The target is a nuclease from Caulobacteraceae.

Target sequence: MVGALALMSFAGAAHAQSVCQGSAPSVGVEIHGPVLQVLDSERLCVALGATPDQWVEVRLAPEPLQKTSAYPANRGSLMAVAFAQNITCKIVGAEGGLPVATCKVDDQSVRALTRQPAAYTAGQAWR

Starting minibinder: NNREIQFELIRRLIERGNADRLEDFIERFIEILIRKRPGKKKELEELLREFKEEIRELRRNRNDPRKQRRSKRRLERLLERLKEVVA

Computed backbone of the complex, before any changes:
Amino acid sequence: MVGALALMSFAGAAHAQSVCQGSAPSVGVEIHGPVLQVLDSERLCVALGATPDQWVEVRLAPEPLQKTSAYPANRGSLMAVAFAQNITCKIVGAEGGLPVATCKVDDQSVRALTRQPAAYTAGQAWR
Amino acid sequence: NNREIQFELIRRLIERGNADRLEDFIERFIEILIRKRPGKKKELEELLREFKEEIRELRRNRNDPRKQRRSKRRLERLLERLKEVVA
């Protein structure tokens, strides 16, 4: 059977098991909690409580003023900025079944932090 | 609370024996704690070394339920010490 091989875990790896099982919050809701998982450069699992049904996956909203940067915002830089830290996210929309959010760590924009040299440098430790 | 969810997440990762996710989370969490509590740096670095040692045992013994339980109990004790250090 070549089905698993032909799909080459590609979709599976891109959708590596999210630990989040929580329902998407409504637009306008603000959530906060530690980041338990960073799935890629844009997706976070935020733990609002101790059980998986309280863990909410969000996609980071695009930055409207992004320019070409020498410091790419990748999964590693998002790990460096947000992983294991308390994050605050405001739900501003929905895309593909996921809430879309603007997020802050220590009152600073996550998107802005991930494009800084320090995040790129520290993020290299996360592959 | 500020840290209670992080502690509970660590406890849950210990219970499940998820060594890789546990190691990643605890390493980053302790690094964050050192930044916020520089006076506790030495104690926190020692705890991190002890966590990593027991996580290595957890990986080595993944097919031995008795040794798994022993390592999980030791990790839970390390978690309680971590809570005391940062209390």

All structures and changes in binding described here are predictions, not measurements.

## Design 1: I5V and R28L

Binder I5, in helix 1, rests against target P34 and G49. Binder R28, in helix 2, lies against target F83, A84 and W126 and hydrogen-bonds to the backbone of A80. With both edits, computed binding drops sharply, so the start remains the working design. No reliable bound arrangement emerges. Shortening side chains on both helices may loosen the fit, but neither edit can be blamed alone.

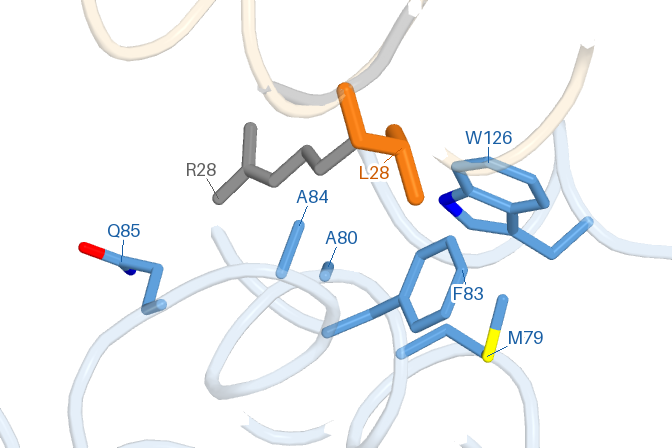
R28L near target A80, F83, A84 and W126, with the old side chain gray, the new one orange and target residues blue. Here and below, any dashes link polar atoms that lie close in one sampled model; the text goes by what most predictions agree on, which may be fewer bonds.

## Design 2: N18M

N18 sits in a binder loop, without lasting target contact. The edited binder is predicted to bind more tightly and becomes the working design. M18 reaches target W55, whose aromatic ring probably suits a flexible, nonpolar partner. Helix 1 also adjusts: binder L13 meets target L36, while binder I5 and E8 leave target G49 and A50.

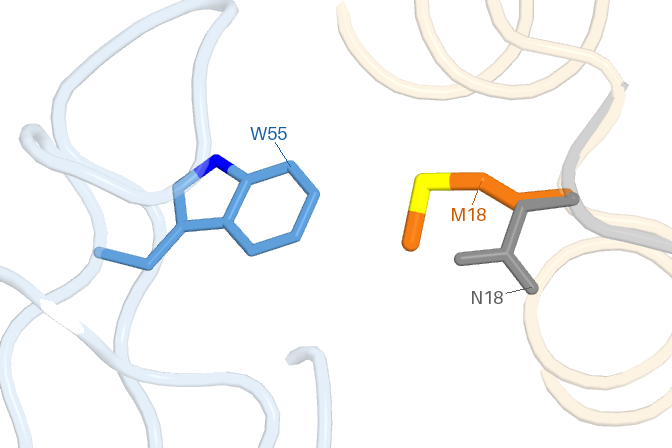
N18M beside target W55.

## Design 3: L13R

Binder L13, in helix 1, touches target L36. Arginine here underperforms badly in silico and is dropped. The binder has no dependable placement, plausibly because a charged group is costly to bury against leucine.

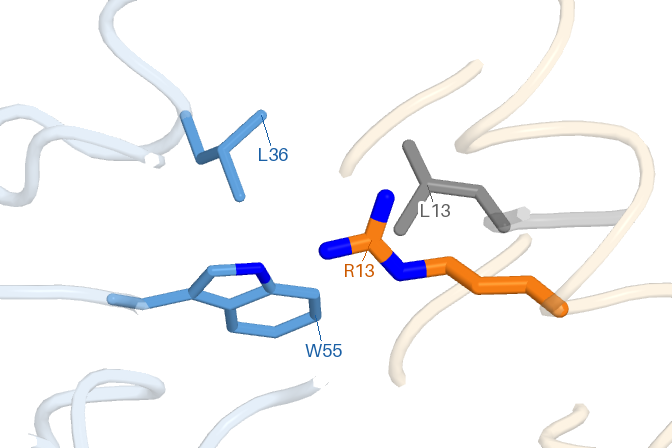
L13R with target L36 and W55.

## Design 4: I32T

On helix 2, binder I32 contacts target A84 and Q85. This design is predicted to bind far more weakly, so isoleucine stays. T32 hydrogen-bonds to target Q85 but leaves A84, and the binder shifts, separating its L13 and R21 from target L36 and V19. The new bond apparently cannot repay the lost nonpolar packing.

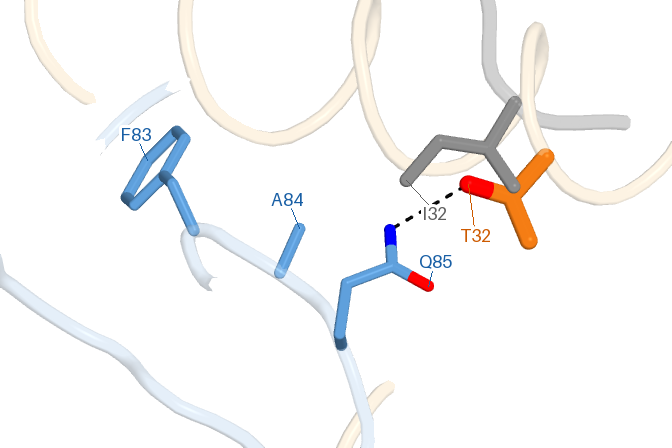
I32T near target F83, A84 and Q85.

## Design 5: N2Y

Binder N2, at the start of helix 1, hydrogen-bonds through its backbone to target N86. Computed binding falls steeply with tyrosine, and the edit is discarded. Y2 keeps that bond and adds packing against target H32 and N86, so the contacts do not explain the loss.

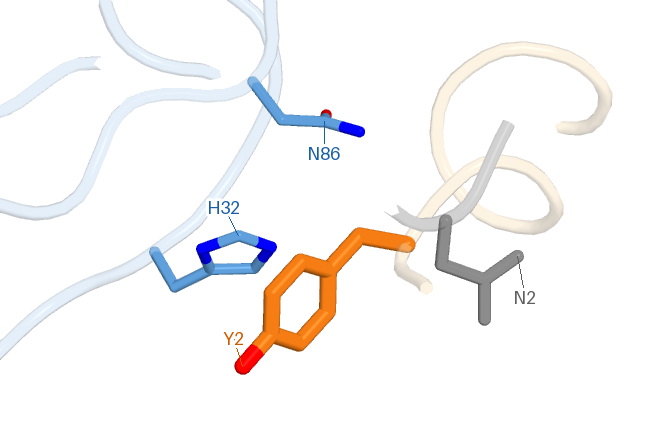
N2Y with target H32 and N86.

## Design 6: F25M

The ring of binder F25, in helix 2, sits against target P34, L36 and A84. Methionine is predicted to bind much more weakly, and F25 is retained. The complex cannot be modelled with confidence. A flexible chain may fill this nonpolar patch less well than a broad, rigid ring.

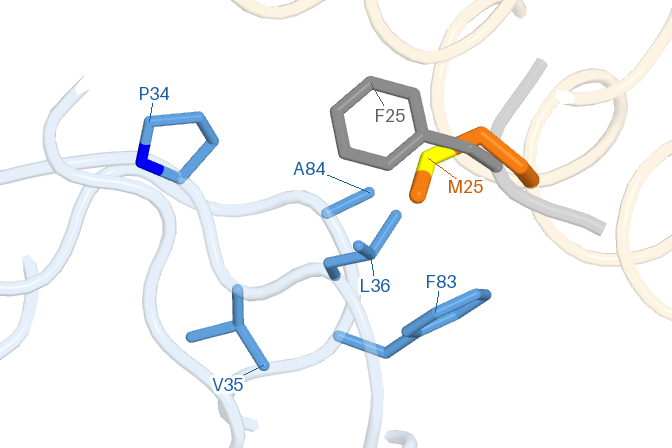
F25M among target P34, L36, F83 and A84.

## Design 7: N2S

Serine replaces binder N2, whose backbone bonds to target N86. The design underperforms in silico and is set aside. S2 preserves the bond and adds another to N86, while binder R21 gains target Q37. Again the contacts offer no explanation, though with both larger and smaller replacements losing, asparagine's particular shape may matter.

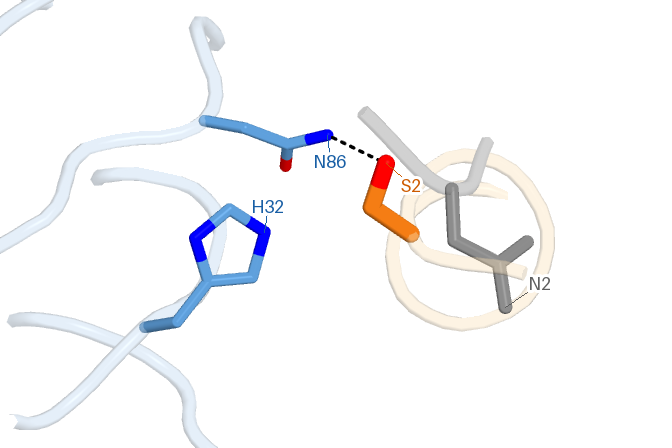
N2S beside target H32 and N86.

## Design 8: Q6P and F25N

Binder Q6, in helix 1, touches target P34 and hydrogen-bonds to N86 and the A84 backbone. Binder F25 covers target P34, L36 and A84. Together the edits send computed binding far down, and neither is kept. No convincing complex is found. Proline could distort the helix, and asparagine puts a polar group on a nonpolar patch, but their effects cannot be separated.

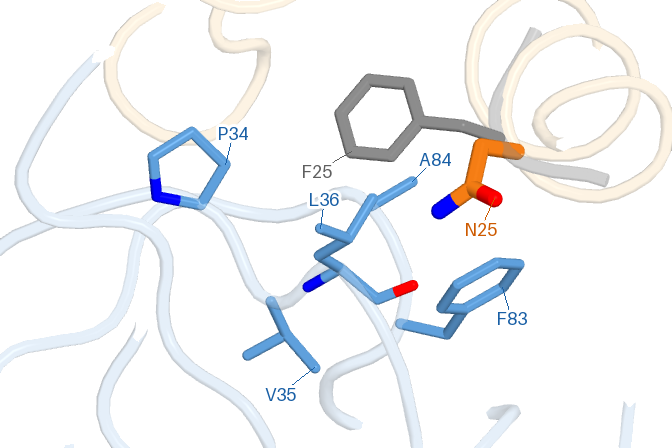
F25N near target P34, L36, F83 and A84.

## Design 9: R12F and R21L

Binder R12, in helix 1, touches target A50, and binder R21, in helix 2, touches target V19 and L36. The pair outperforms the working design in silico, and both edits carry forward. F12 settles against target T51, P52 and W55, while L21 keeps L36. Binder I5 and E8 regain target G49 and A50, although binder L13 loses target L36. An aromatic ring plausibly suits the proline and tryptophan, but the credit belongs to the pair.

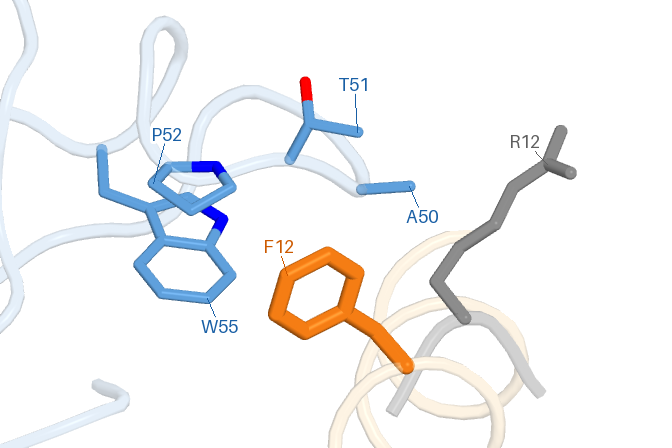
R12F with target A50, T51, P52 and W55.

## Design 10: L9Y

Binder L9, midway along helix 1, contacts target P34, L36, A47, A50 and W55. Computed binding goes up with tyrosine, making this the working design. Y9 lies against target V19, L36 and W55 and hydrogen-bonds to the L36 backbone. The likely advantage is a ring for nonpolar packing combined with a hydroxyl for the strand's backbone. Nearby, binder F12 gains target V19, while binder Q6 loses its bond to target N86 and binder L21 leaves target L36.

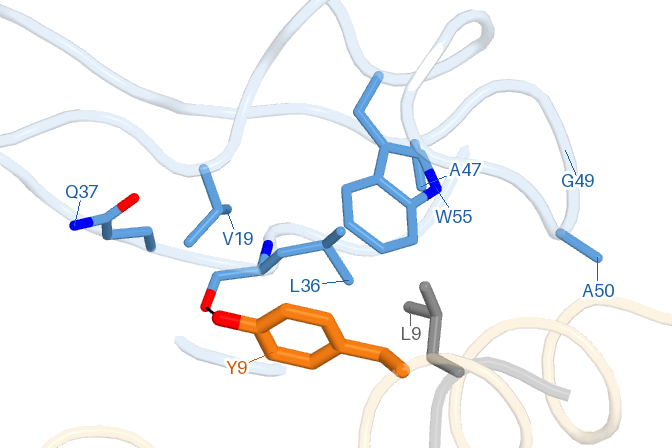
L9Y among target V19, L36, A47 and W55.

## Design 11: D24N

Binder D24, in helix 2, leans on target F83 and W126. Computed binding is essentially unchanged, so D24 stays. Asparagine touches the same rings, suggesting that the negative charge contributes little.

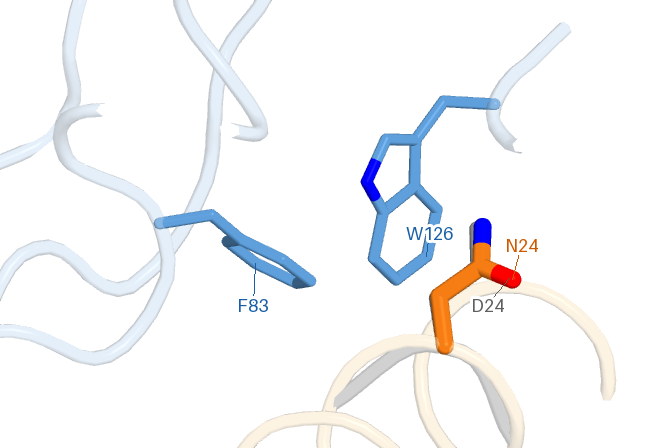
D24N beside target F83 and W126.

## Design 12: F12Y

This edit adds a hydroxyl to binder F12, which contacts target V19, P52 and W55. The design performs about equally in silico and is not adopted. Y12 loses target V19 but holds P52 and W55, which may be the ring's more important partners.

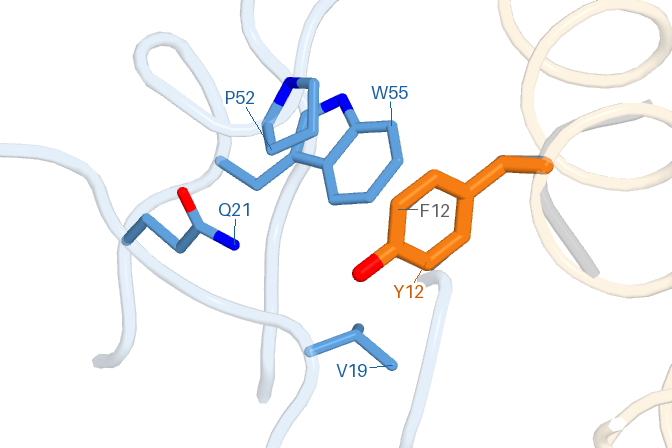
F12Y with target V19, P52 and W55.

## Design 13: L21S

Binder L21 now rests on target Q37. With serine, predicted binding holds roughly level, and the working design stands. S21 makes no persistent target contact, so leucine's contact probably adds little.

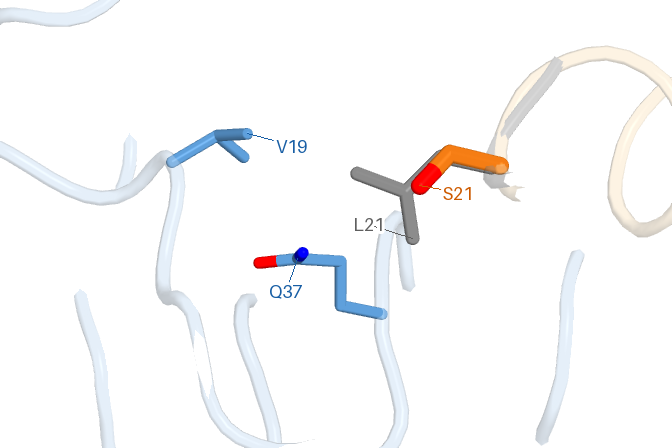
L21S near target V19 and Q37.

## Design 14: L21A

Alanine trims the same binder leucine beside target Q37 to a methyl group. It is predicted to bind about as tightly, and L21 remains. Like serine, alanine loses steady contact, implying that neither size nor polarity matters much among these three residues.

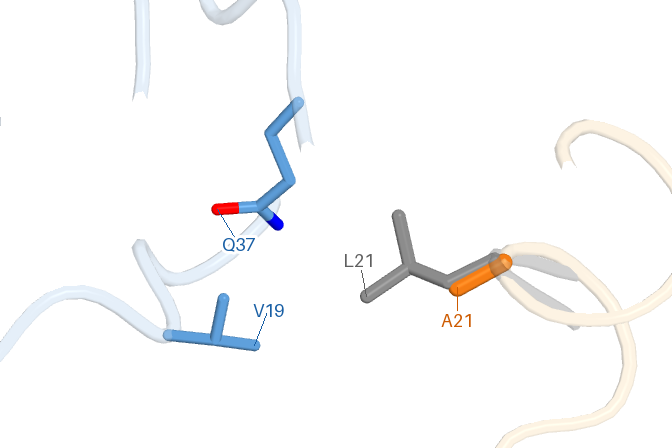
L21A near target V19 and Q37.

## Design 15: F29Y

Binder F29, in helix 2, only grazes target A84. Computed binding hardly moves, and the edit is not carried forward. Y29 is just as peripheral, which probably leaves its hydroxyl little to do at the interface.

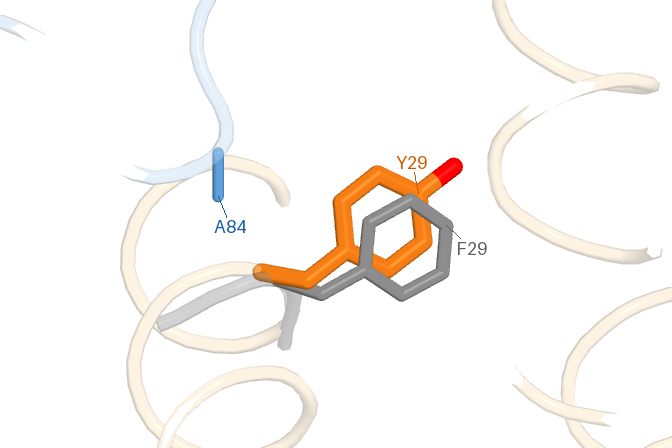
F29Y beside target A84.

## Design 16: R28Q

Binder R28 lies along target F83, A84 and W126 and hydrogen-bonds to the backbones of A80 and F83. Glutamine roughly matches it in silico, leaving the working design unchanged. Q28 keeps the packing without those bonds, and binder F12 loses target V19. Arginine's charge and bonds therefore seem dispensable here, which cautions against blaming their loss for design 1.

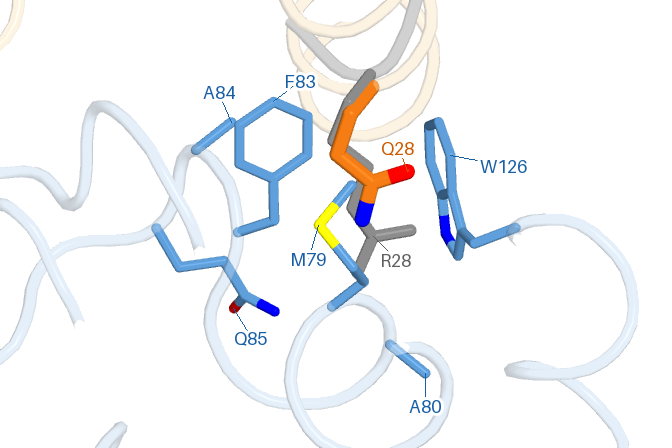
R28Q with target A80, F83, A84 and W126.

## What the target favors

The best overall is design 10, which carries L9Y, R12F, N18M and R21L. It is predicted to bind far more tightly than the start, with a confidently modelled interface.

Final sequence: NNREIQFEYIRFLIERGMADLLEDFIERFIEILIRKRPGKKKELEELLREFKEEIRELRRNRNDPRKQRRSKRRLERLLERLKEVVA

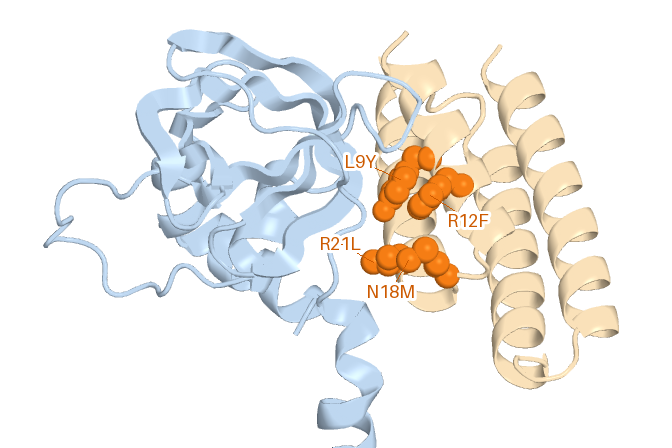
The final complex, with the target pale blue, the binder pale orange and side chains that differ from the start as orange spheres.

The predictions favor two helices covering a largely nonpolar target surface. On helix 1, they favor tyrosine at binder position 9, packing against target L36 and W55 while bonding to the L36 backbone. Either phenylalanine or tyrosine at binder position 12 suits target P52 and W55. Asparagine is preferred at binder position 2, beside target N86, and methionine at loop position 18, although its contact with target W55 does not persist in the final model.

On helix 2, they favor binder F25 over target L36, F83 and A84, and binder I32 against target A84. Binder positions 24 and 28 each accept a neutral amide that preserves packing on target F83 and W126, while binder positions 21 and 29 tolerate some variation.

The predictions argue against arginine at binder position 13, threonine at 32, tyrosine or serine at 2, and losing the ring at 25. Binder I5 and Q6, both on target P34, are prudent to keep, though each is altered only alongside another edit. An added hydrogen bond alone is no promise of tighter predicted binding, especially when it costs nonpolar packing.